Nanobody design against a DUF3768 domain-containing protein

The target is a DUF3768 domain-containing protein from Alphaproteobacteria: MLTTVPDVDRTRALNDILRRSLSGGLLMLTAGVIALGRERQQTILDAIAVYDDFTPDNDPRGEHDFGALEVAGERVFFKIDYYDRAMTGHSPDPADSSITTRMLTVMLAGEY

The starting nanobody, numbered sequentially along its chain, is: EVQLVESGGGLVQAGGSLRLSCVASGIGASVYNMAWYRQPPGNERDWVATITVFNTAYADSVKGRFTVSRDNAKNTLYLQMNSLEPEDTATYYCWDWFKQIWGQGTLVTVSS

All structures and binding effects here are model predictions, and experiments might show something different.

Step 1. N33F/W97Y is predicted to impair binding severely. In the parent sequence, N33 in CDR1 lies against target M28 and hydrogen-bonds to the backbone of target L29, while W97 in CDR3 covers target M28, Y83, M87 and M103. Phenylalanine cannot make that bond, and tyrosine offers a smaller ring. Either could matter, but the variant cannot be placed reliably.

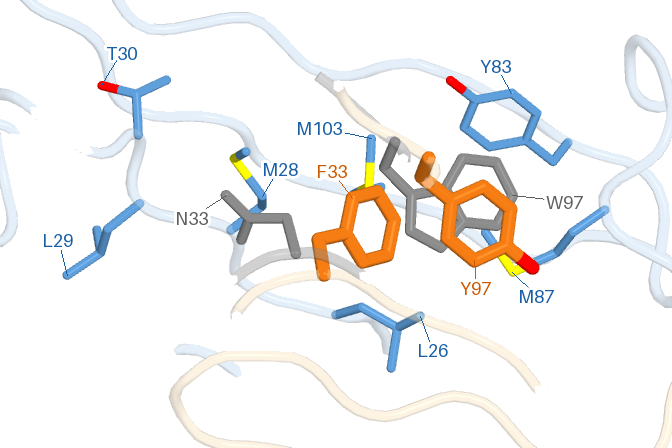
N33F/W97Y near target M28, L29, Y83 and M87, with old side chains in gray, new ones in orange and target residues in blue. Only one of the repeated predictions is pictured each time, with dashes for its possible hydrogen bonds; the description keeps to bonds found in a majority of the models.

Step 2. F54I/N55D, in CDR2, ranks lower. Binder F54 reaches target L27 and L29, whereas isoleucine reaches only L27. D55 keeps the asparagine's contact with target L26 and its hydrogen bond to the L27 backbone, but adds a charge beside a greasy strand. The cost could come from either replacement.

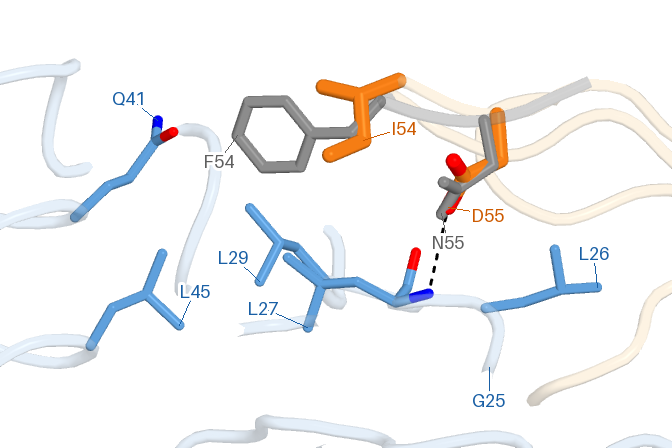
F54I/N55D beside target L26, L27 and L29.

Step 3. N33R/T52S/N55G is strongly disfavored by the calculation, which finds no dependable binding arrangement. All three original residues hydrogen-bond to the target's backbone, N33 at L29, and T52 and N55 at L27. Serine keeps a hydroxyl, but arginine is much longer than asparagine and glycine has no side chain, so this network is probably disturbed.

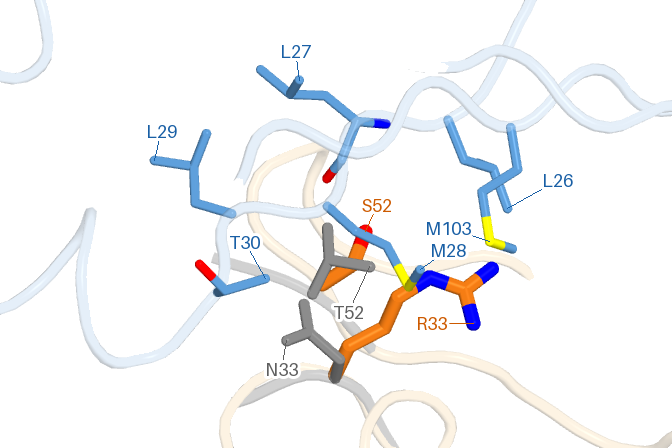
N33R and T52S near target L27, M28 and L29, with the variant laid onto the parent's pose.

Step 4. With Y32P/N33T/F54W, affinity is expected to fall sharply. Proline removes the CDR1 ring that rests on target A31 and I34, threonine shortens the polar side chain at 33, and tryptophan adds bulk by target L27 and L29. The modelled complex is too uncertain to separate these effects.

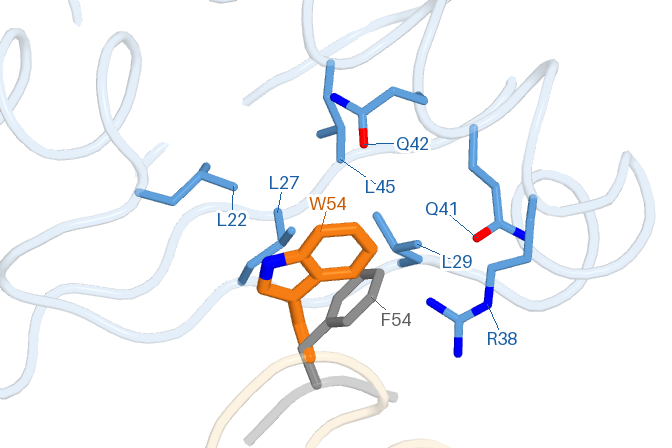
F54W near target L27, L29 and Q41.

Step 5. N33Y/V53W/F98S is predicted to weaken binding greatly. Large rings replace binder N33 and V53, the latter a neighbor of target I34, while serine removes the CDR3 ring lying against target T30 and E111. Crowding and lost packing are both plausible, though no trustworthy placement emerges to confirm them.

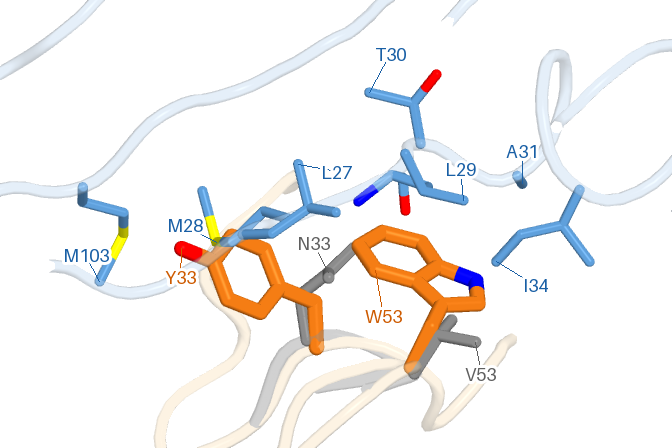
N33Y and V53W near target M28, L29 and I34, overlaid on the parent's pose.

Step 6. T50I/V53Y/A57R, all in CDR2, is predicted to improve binding. Isoleucine rests against target L26, which threonine only grazed. Tyrosine keeps the valine's contact with target I34 and extends to L29, and arginine maintains the contact with L26. Fuller coverage of these nonpolar residues is a likely explanation, although no replacement is tested alone. This becomes the parent sequence.

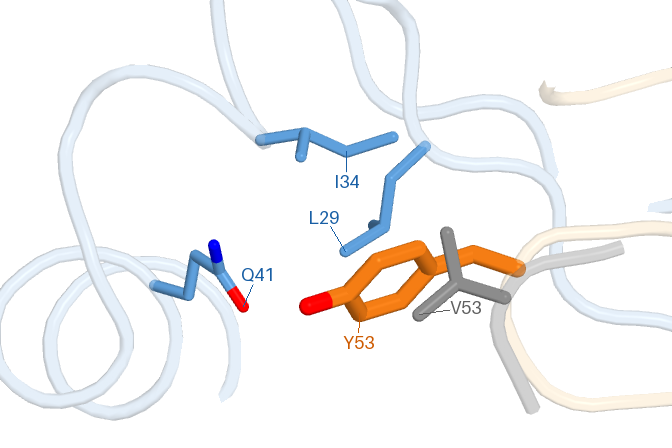
V53Y with target L29, I34 and Q41.

Step 7. I50M/Q100W ranks far lower. Methionine reaches beyond target L26 to M28, M87 and M103, while CDR3 position 100 makes no lasting contact with either side chain. Binder F98 loses its contact with target E111, but the contacts hardly explain so large a drop. Touching more of the target does not ensure a better design.

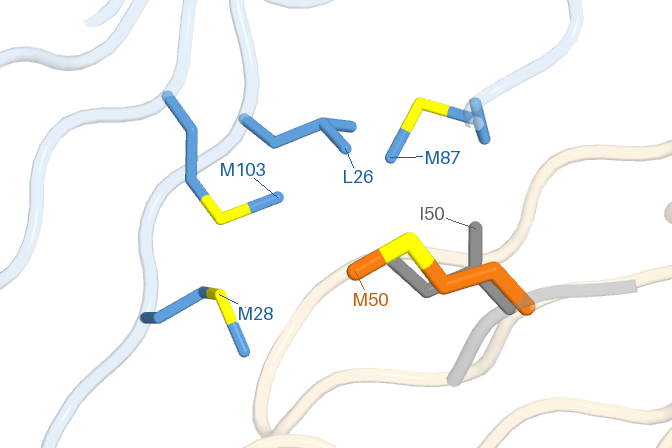
I50M among target L26, M28, M87 and M103.

Step 8. R57N/F98N is expected to reduce affinity. In the parent sequence, F98 now spans target M28, T30, T105, M107 and E111, and asparagine only brushes the first two. N57 likewise only skims target L26 and T101. A new salt bridge from binder D60 to target R85 apparently cannot make up for the lost packing.

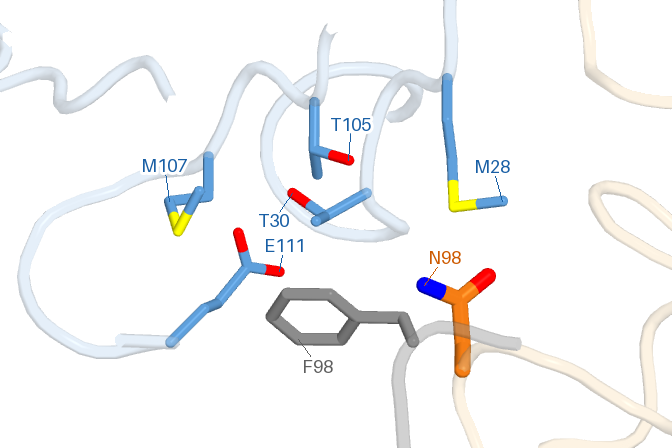
F98N facing target M28, T30, T105, M107 and E111.

Step 9. The calculation heavily disfavors I50Y/F54I/R57F and cannot settle on a bound arrangement. Binder positions 50 and 57 both adjoin target L26, so two rigid rings may crowd that spot. Isoleucine at 54 also removes the ring that reached target L29.

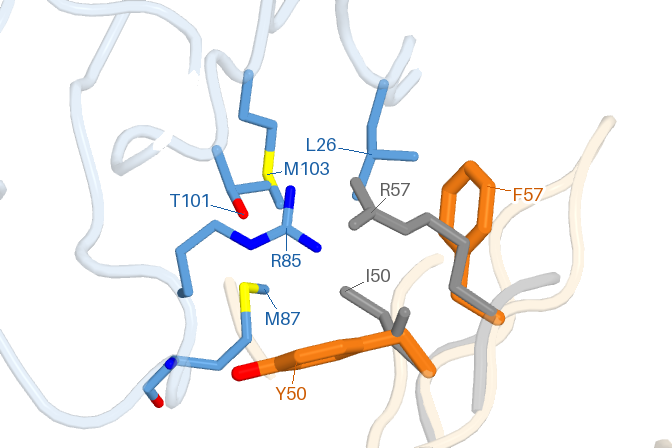
I50Y and R57F around target L26, M87 and M103, superimposed on the parent's pose.

Step 10. Y53E/W97R/F98K is predicted to weaken binding drastically, and the docking becomes unreliable. Three binder rings give way to charged side chains. Y53 covered target L29 and I34, while W97 and F98 covered a methionine-rich surface, with W97 also hydrogen-bonding to target Y83. Burying charges against such residues is probably costly.

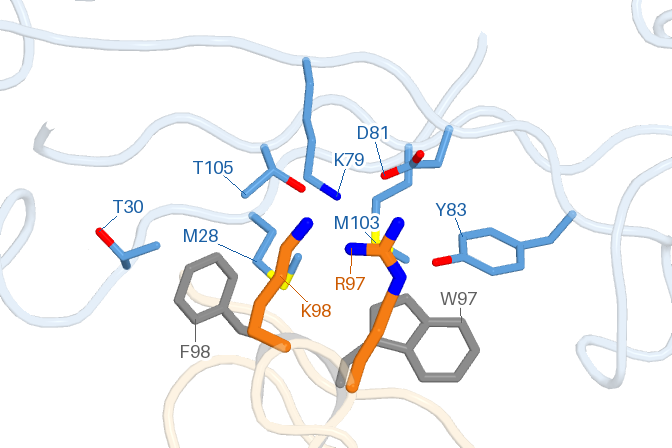
W97R and F98K near target M28, Y83 and M103, shown on the parent's pose.

Step 11. I50E/F98Y/Q100N ranks much lower, with no credible model of the complex. Glutamate puts a charge where isoleucine met target L26, and tyrosine adds a hydroxyl to the ring by target T105, M107 and E111. Both are likelier causes than the change at 100, which had no stable contact.

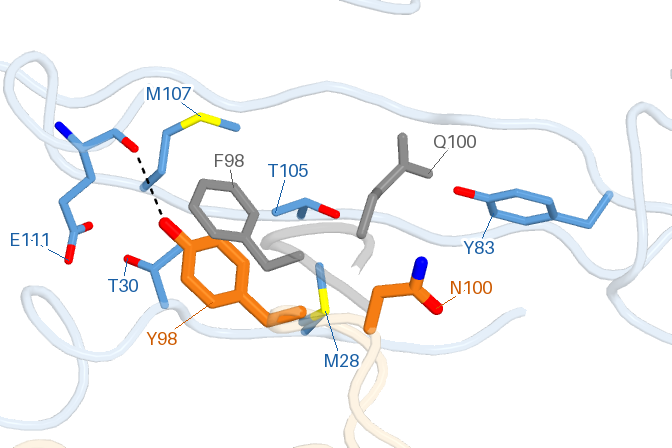
F98Y and Q100N near target T30, T105, M107 and E111.

Step 12. F54L/N55A/W97F is predicted to impair binding. Leucine keeps target L27 but lets go of L29. Alanine gives up both the L26 contact and the hydrogen bond to the L27 backbone, and F97 retains the three target methionines but loses Y83. Binder W47 gains a hydrogen bond to the backbone of target R85, seemingly too little to compensate.

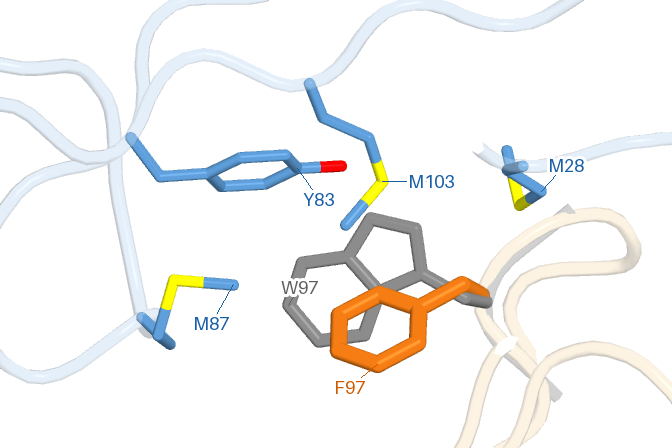
W97F with target M28, Y83, M87 and M103.

Step 13. Y53V/R57L/K99G is disfavored by the calculation. Valine holds target I34 but falls short of L29, leucine preserves the L26 contact, and position 99 stays clear of the target. Binder I50 and F54 pick up target M87 and L45, respectively, but binder Y32 loses A31, and F98 loses M107 and E111. The smaller residue at 53 may contribute, as may a more flexible CDR3.

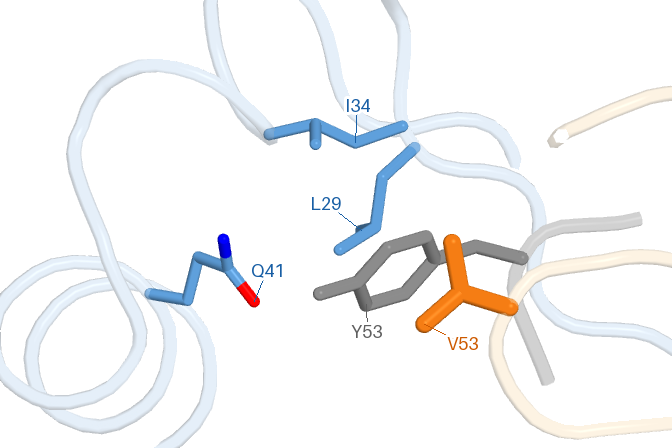
V53 replacing Y53 near target L29, I34 and Q41.

Step 14. I50V/Y53L/W97F is expected to reduce affinity. Valine scarcely reaches target L26, and leucine contacts target I34 without L29. F97 meets the same four target residues as tryptophan but cannot hydrogen-bond to Y83. All three side chains remain nonpolar yet shrink, which suggests that size matters at one or more of these sites.

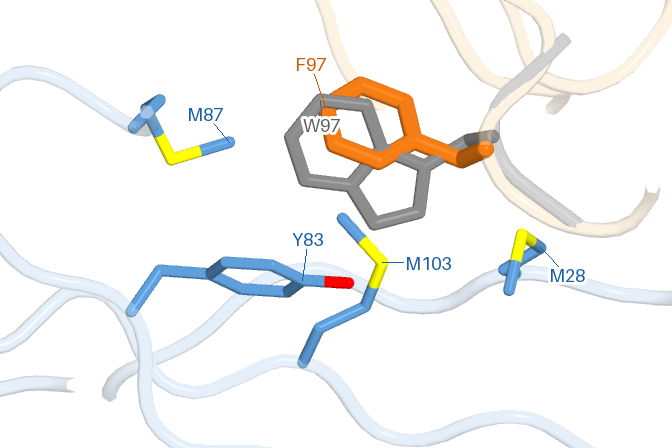
W97F against target M28, Y83, M87 and M103.

Step 15. Y32F/F54L is predicted to strengthen binding. F32 keeps target A31 and I34, so the hydroxyl seems dispensable. L54 contacts only target L27, but neighboring binder Y53 gains a backbone-to-backbone hydrogen bond with L27 and another hydrogen bond to target Q41. CDR2 may be seating better, and losing the contact between 54 and target L29 is evidently tolerable. Both replacements enter the parent sequence.

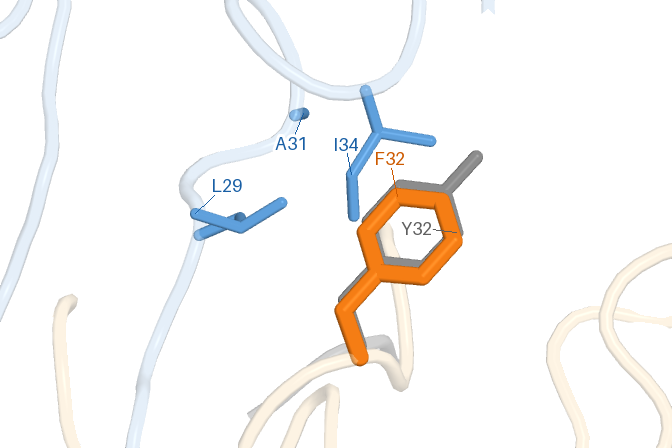
Y32F beside target L29, A31 and I34.

Step 16. N33I/Y53Q ranks far lower, and its position on the target is uncertain. Isoleucine resembles asparagine in size but has no side-chain group to bond with the backbone of target L29. Glutamine can hydrogen-bond but lacks the ring that covered target L29 and I34. Either loss could be responsible.

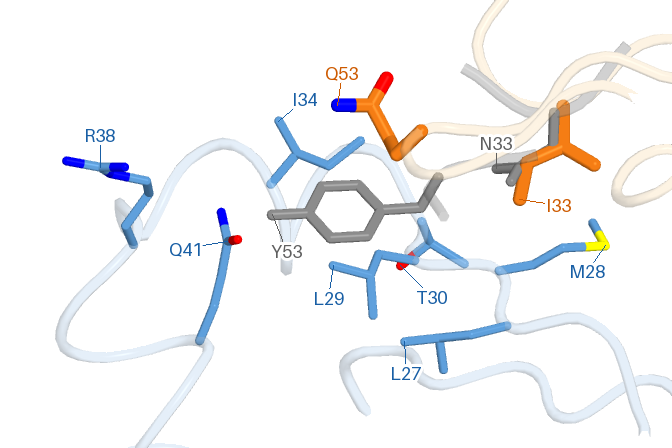
N33I/Y53Q near target L27, M28, L29, I34 and Q41.

Step 17. I50T/T56I/R57I is favored by the calculation and is carried forward. Threonine, the starting residue at 50, only lightly touches target L26 and M87, so close packing there appears unnecessary. I57 keeps the L26 contact with an uncharged, branched side chain that plausibly suits leucine better than arginine does. Position 56 makes no persistent contact before or after, and the contacts alone do not explain the gain.

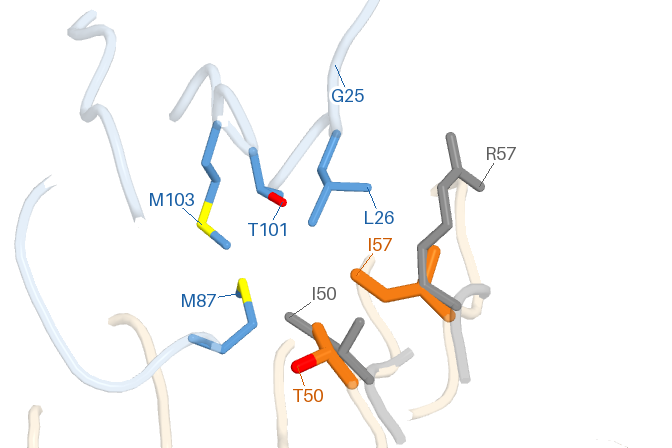
I50T and R57I around target L26, M87 and M103.

The best design overall comes from step 17 and carries Y32F/V53Y/F54L/T56I/A57I relative to the start. It ranks far higher than the starting nanobody, and its interface is predicted with confidence.

Its sequence is: EVQLVESGGGLVQAGGSLRLSCVASGIGASVFNMAWYRQPPGNERDWVATITYLNIIYADSVKGRFTVSRDNAKNTLYLQMNSLEPEDTATYYCWDWFKQIWGQGTLVTVSS

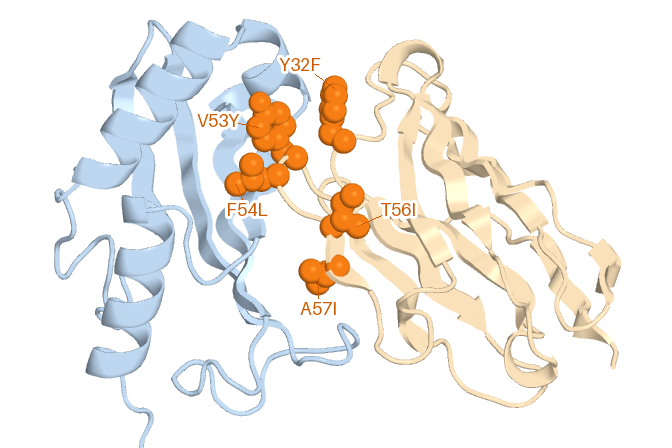
The final complex, with the target in pale blue, the binder in pale orange and the side chains that differ from the start as orange spheres.

The predictions favor a binder that covers this target's nonpolar surface while hydrogen-bonding to the backbone of its L26 to L29 strand. Short polar side chains supply those bonds, binder N33 to target L29, and binder T52 and N55 to target L27. Every variant that replaces N33 ranks far lower, though each also carries other replacements.

Around these bonds, the favored side chains are aromatic or aliphatic. Binder F32 rests on target A31 and I34, and Y53 spans target L29 and I34 while bonding to Q41 and the L27 backbone. Binder L54 and I57 meet target L27 and L26, respectively, and a small threonine suffices at 50. In CDR3, W97 covers target M28, Y83, M87 and M103, and F98 extends from target M28 and T30 to T105, M107 and E111. In the framework, Y37 bonds to the backbone of target M87 and W47 lies against A86 and M87, though neither is varied here.

Since replacements always come in groups, the cautions are inferences. The calculations argue against replacing the asparagines at 33 and 55, shrinking or charging the rings at 53, 97 and 98, and putting a long, aromatic or charged side chain at 50.